# Side-chain changes in a nanobody against a PqqD family protein

The target is an HPr-rel-A system PqqD family protein from Dechloromonas.

Target sequence: MPEAIIFLQSTDLIFRVFEDEDLAVVYDPRNGNTHLFSIVAHELYQLLASAPATLQELKFSLFQRFSDDDQDMITAAVDAAFVQLQCADLIDIVAN

Starting nanobody (the binder), numbered sequentially rather than by an antibody scheme: EVQLVESGGGLVQAGGSLRLSCVASGIIDPDDYLAWYRQPPGNERDWVATIIEEHLLYADSVKGRFTVSRDNAKNTLYLQMNSLEPEDTATYYCWDRDNDIWGQGTLVTVSS

This is the structural model for those sequences.
């Protein structure tokens, strides 16, 4: 069964990352909005800027990057970060 | 048993254009995820462009300069490359994600 392909609607976002707080401040020049993203949401954005991907592929990439952390916690963080990107109108999905 | 063969690569001056073709030896599903990747000398393969259904997706570095398209009757995927830069020098590969088949690549060299 094919999985939906996720891709970015914009790559023009400006990030300022605060590593000690695990957060990023995001400015979206399309509409002038400012968002507060998790570090995981920033990582998802960077992965999608490199290529379209399925949610499974994104989770796999982050599992490998955060291999020392609880897998259930990574899954929950990715799911929450995906919602942040959707709410900011940064991603679109093609059902395949 | 489908095979993909890229062609159209060569040496071109900066600012020039090339059109790459990727011909399949069999029928490709019109709904397949078809993509172009490129591998610069000494580097990993980088995504260039994707065609999936009616969506045309491009890496930031090529937006506005490259156009992906396909001709289903000829089982052919195209990449029209305009305003070429030396940084576009790479071996270009086509990929059918649904069948996980890669072509052998065609070299594009852009001289300054």

All structures and outcomes described here are computed predictions, and none has been checked by experiment.

## Step 1: D98->N

D98->N, in the binder's CDR3, comes out ahead of the starting design in the prediction. The aspartate only grazes target N96, whereas the asparagine forms a hydrogen bond with it. An amide can donate as well as accept hydrogen bonds, which may make it the better partner. Binder W47 also gains contact with target S50. This variant becomes the template, the best design so far, on which further changes are made.

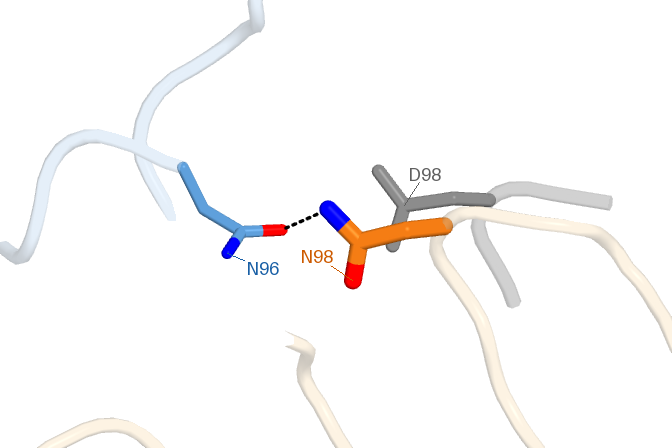
D98->N beside target N96, with the old side chain in gray, the new one in orange and the target in blue. The close-ups each come from a single predicted structure, whose polar contacts are dashed; the text goes by what most predictions agree on, which may be fewer bonds.

## Step 2: Y33->L, L57->D, R97->H

Together, Y33->L, L57->D and R97->H come out far behind in the prediction. In the template, Y33 in CDR1 rests on target I5 and P52, L57 in CDR2 covers target F7 and P52, and R97 in CDR3 lies against target I5 while forming a salt bridge with target E57. The variant has no reliable docked position, so its contacts are unknown and no single change can be blamed. The template stands.

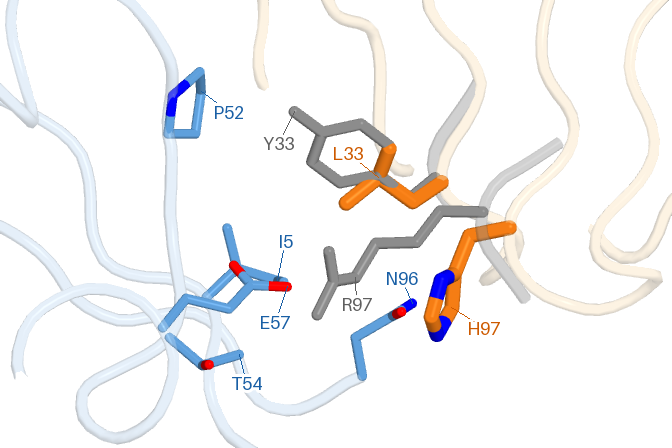
R97->H and Y33->L, overlaid on the earlier pose, with target I5, P52 and E57.

## Step 3: E53->D

The CDR2 change E53->D comes out about level with the template in the prediction. The glutamate packs against target V94, which the shorter aspartate scarcely reaches. That contact appears to count for little, and the change is not kept.

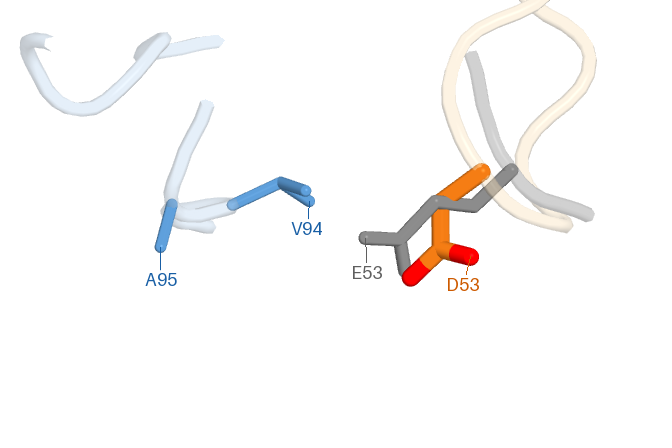
E53->D with target V94 and A95.

## Step 4: D32->A, N98->P

The prediction puts D32->A with N98->P behind the template. Position 32, in CDR1, only brushes target N96 with either side chain. Proline at 98 has no polar side-chain group and loses the hydrogen bond to target N96, while binder Y33 loses contact with target P52. The missing bond is a plausible cause, though neither change is isolated. Both are discarded.

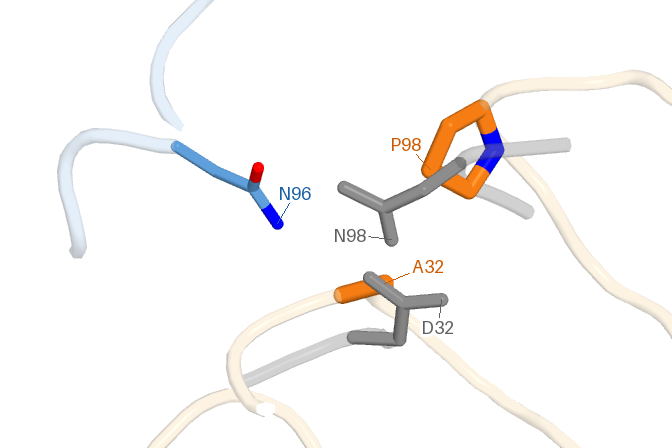
N98->P and D32->A with target N96.

## Step 5: I52->V, E53->M, R97->K

A variant carrying I52->V, E53->M and R97->K comes out far behind in the prediction. In CDR2, I52 touches target I5, V94 and N96, but the smaller valine reaches only V94. Methionine at 53 meets target V94 as glutamate does. Lysine at 97 preserves the salt bridge to target E57 but gives up the packing on target I5.

Binder Y33, W47 and H55 also lose contact with target P52, S50 and F7, respectively. Keeping the charge pair evidently does not make up for the thinner packing, and the template is retained.

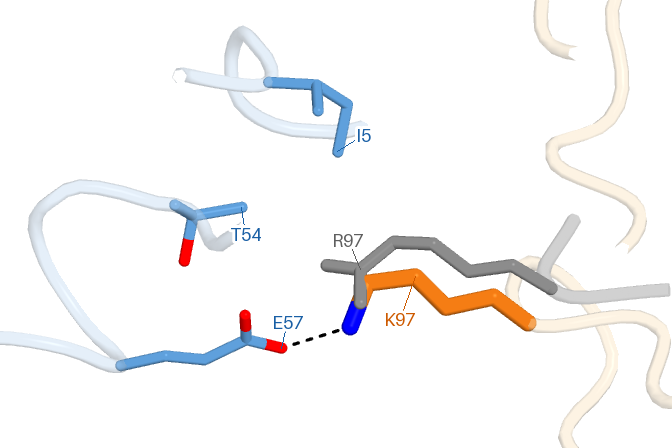
R97->K with target I5, T54 and E57.

## Step 6: Y33->F, L57->V, R97->Q

With Y33->F, L57->V and R97->Q, the design falls far behind in the prediction and cannot be placed on the target with confidence. Phenylalanine drops the hydroxyl from the ring that lies on target I5 and P52, valine shortens the side chain over target F7, and glutamine removes the charge that pairs with target E57. Their effects cannot be separated, and none is kept.

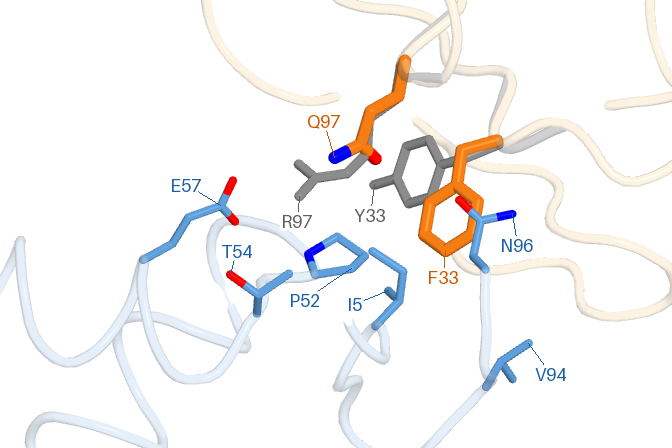
Y33->F and R97->Q, superimposed on the earlier pose, with target I5, P52 and E57.

## Step 7: D32->Y, E53->D

D32->Y combined with E53->D comes out behind in the prediction. Tyrosine at 32 makes no lasting target contact, where aspartate grazes N96, and D53 here still packs against target V94. Binder I52 gains contact with target P52, but binder Y33 and L57 lose theirs, and framework residue D60 stops packing against target T11. Since E53->D alone is neutral, suspicion falls on the tyrosine or on the combination. The template stays.

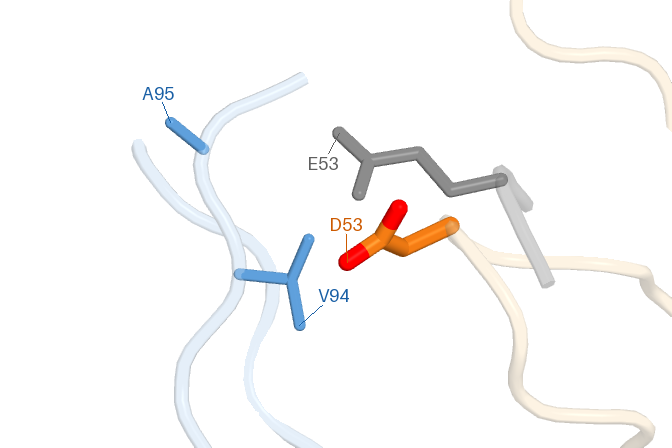
E53->D with target V94 and A95.

## Step 8: Y33->N

On its own, Y33->N comes out behind in the prediction. The tyrosine spans target I5 and P52, whereas the small, polar asparagine hardly touches I5. A new hydrogen bond from binder R97 to the backbone of target P52 does not compensate. This nonpolar patch probably suits the broad tyrosine ring, which remains in the template.

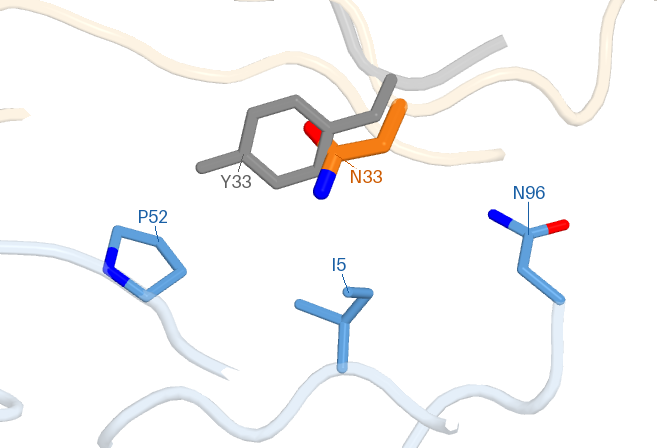
Y33->N with target I5, P52 and N96.

## Step 9: E53->Q

In the prediction, E53->Q comes out ahead. The glutamate's packing on target V94 gives way to a hydrogen bond between the glutamine and the backbone of target A95, a strand residue. Glutamine has the same reach but is neutral and can donate a hydrogen bond, which probably suits this stretch of backbone. The gain comes although binder W47 loses contact with target S50 and binder K63 loses a hydrogen bond to target T11. Q53 joins the template.

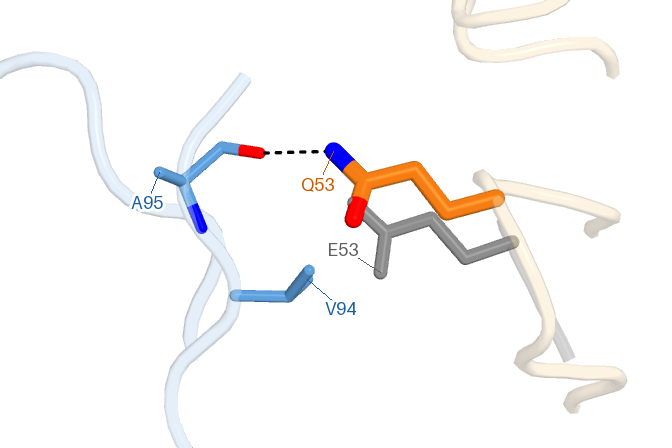
E53->Q with target V94 and A95.

## Step 10: H55->K, L57->D

The CDR2 pair H55->K and L57->D comes out ahead in the prediction. Lysine keeps the histidine's packing on target F7 and V94 and adds a salt bridge to target D92, its hydrocarbon stem and charged tip matching a nonpolar patch with an acid beside it. Aspartate at 57 still touches target F7 but, unlike leucine, not target P52.

Binder T50 and I52 now meet target F7 as well, and the backbone of binder D31 forms a hydrogen bond with target N96, while binder D60 loses its packing on target T11. The salt bridge is an attractive explanation, but the credit belongs to the pair, and both changes are carried forward. The tolerance of D57 here suggests that the setback in step 2 owes more to the changes at 33 and 97.

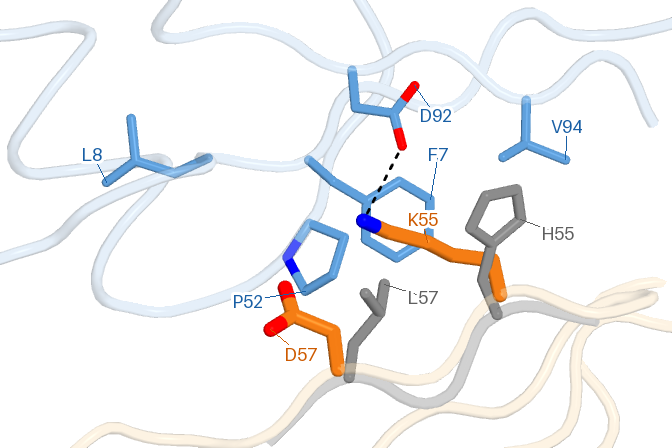
H55->K and L57->D with target F7, P52, D92 and V94.

## Step 11: Y33->A, K55->S, N98->Q

Y33->A, K55->S and N98->Q leave the design far behind in the prediction, with no dependable pose. Alanine removes the ring on target I5, serine lacks the length and charge that serve target F7, V94 and D92, and glutamine lengthens the side chain bonded to target N96. Any of these could contribute, and the template is unchanged.

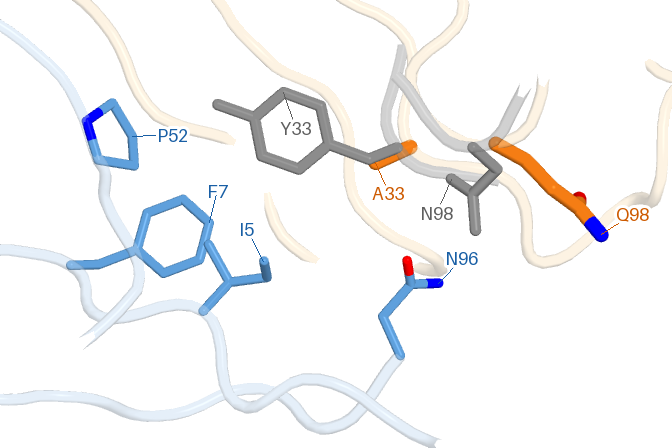
Y33->A and N98->Q, overlaid on the earlier pose, with target I5, F7 and N96.

## Step 12: D32->E, Y33->I, N98->M

The combination of D32->E, Y33->I and N98->M comes out far behind in the prediction. No convincing complex is obtained, so only the old contacts can guide interpretation. D32 is marginal, but isoleucine replaces the flat ring against target I5 with a branched chain, and methionine cannot reproduce the amide's hydrogen bond to target N96. These are the likelier causes, and the whole set is dropped.

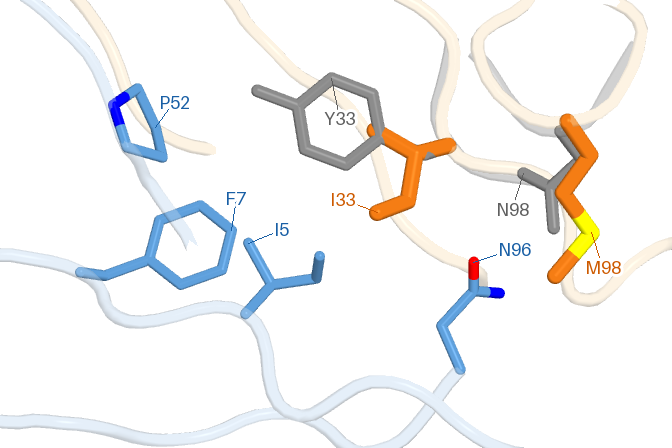
Y33->I and N98->M, superimposed on the earlier pose, with target I5, F7 and N96.

## Step 13: D29->I, D32->H, E54->D

Made together, D29->I and D32->H in CDR1 and E54->D in CDR2 come out ahead in the prediction. None of the new side chains holds a steady contact with the target, and of the old ones only D32 brushes target N96. The backbone hydrogen bond from binder D31 to target N96 is lost, so the contacts do not explain the gain. Removing negative charge from a binder facing an acidic target may help, but this is conjecture. All three changes enter the template.

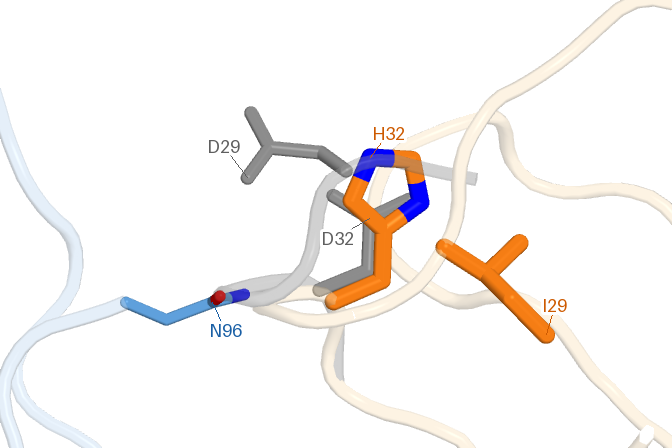
D32->H and D29->I with target N96.

## Step 14: I52->Q

The single change I52->Q comes out far behind in the prediction and leaves the docking uncertain. The isoleucine sits against target F7, V94 and N96, a largely nonpolar site that probably accommodates a polar amide poorly. The reduced reach of valine in step 5 hints that size matters here too. The template keeps I52.

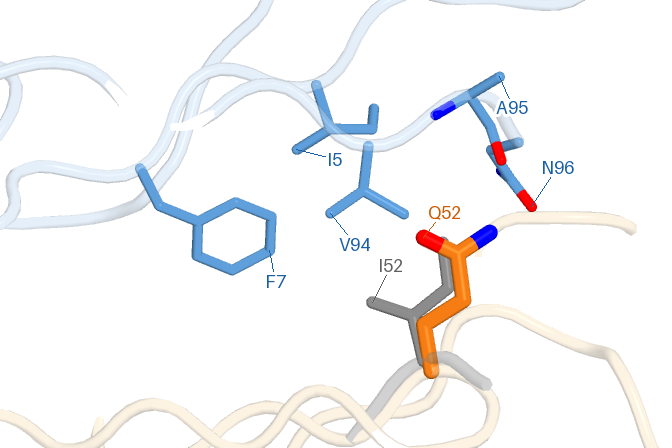
I52->Q, overlaid on the earlier pose, with target F7, V94 and N96.

## Step 15: R97->Y

The prediction places R97->Y far behind, again without a trustworthy pose. In the template, the arginine forms salt bridges with target E3 and E57 and packs against target I5. Tyrosine offers surface for packing but no positive charge, while lysine in step 5 offers the charge but loses the packing. The site probably needs both, and R97 is retained.

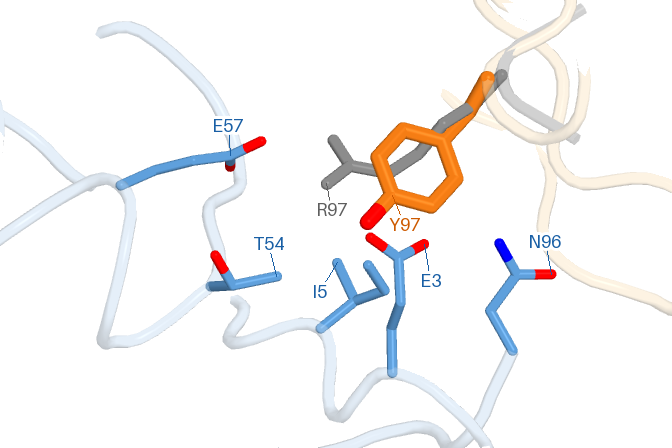
R97->Y, superimposed on the earlier pose, with target E3, I5 and E57.

## Step 16: Y33->M, T50->I, N98->D

With Y33->M, T50->I and N98->D, the variant comes out far behind in the prediction, and its position on the target is unresolved. Methionine replaces the ring on target I5, isoleucine adds bulk where T50 in CDR2 meets target F7, and aspartate undoes the step 1 change beside target N96. Their separate shares are unknown, and the template stands.

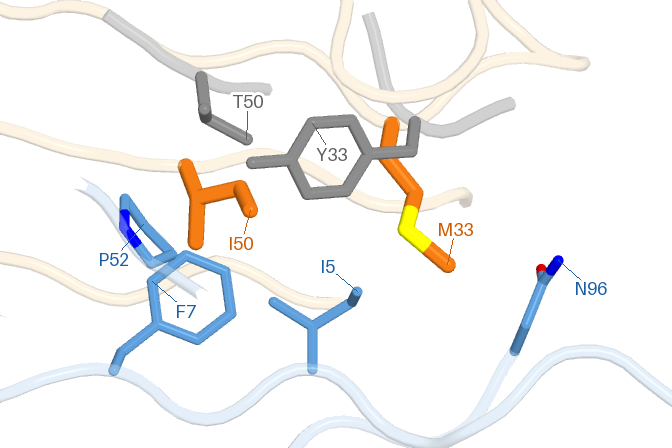
Y33->M and T50->I with target I5, F7 and P52.

## The final design and the target's preferences

The best design is the template from step 13, carrying D29->I, D32->H, E53->Q, E54->D, H55->K, L57->D and D98->N. It comes out far ahead of the starting design in the prediction, with a confidently modelled interface.

Final sequence: EVQLVESGGGLVQAGGSLRLSCVASGIIIPDHYLAWYRQPPGNERDWVATIIQDKLDYADSVKGRFTVSRDNAKNTLYLQMNSLEPEDTATYYCWDRNNDIWGQGTLVTVSS

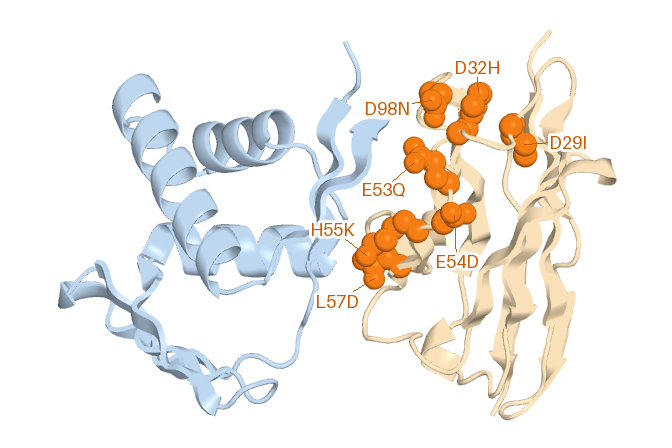
The final complex, with the target in pale blue, the binder in pale orange and side chains that differ from the start as orange spheres.

The predictions favor a binder that covers the nonpolar strand residues I5, F7 and V94 of the target. Binder Y33 lies on I5, binder I52 on F7 and V94, and binder T50 and D57 also touch F7. Around this patch, the predictions favor long, positive side chains that pack while reaching acids: R97 for target E3 and E57 and, on less direct evidence, K55 for target D92. Neutral amides outperform their acid counterparts at binder positions 53 and 98, where they bond to the target's A95 backbone and N96.

The framework completes the interface, with binder W47 against target S50, A51 and P52, and binder D60 hydrogen-bonded to target T11, though close to the like charge of target D12. No step changes either residue.

The predictions argue against a small polar residue at binder position 33, a polar amide at 52 and loss of the arginine at 97. Every variant altering one of these positions comes out behind, although only Y33->N, I52->Q and R97->Y are examined alone.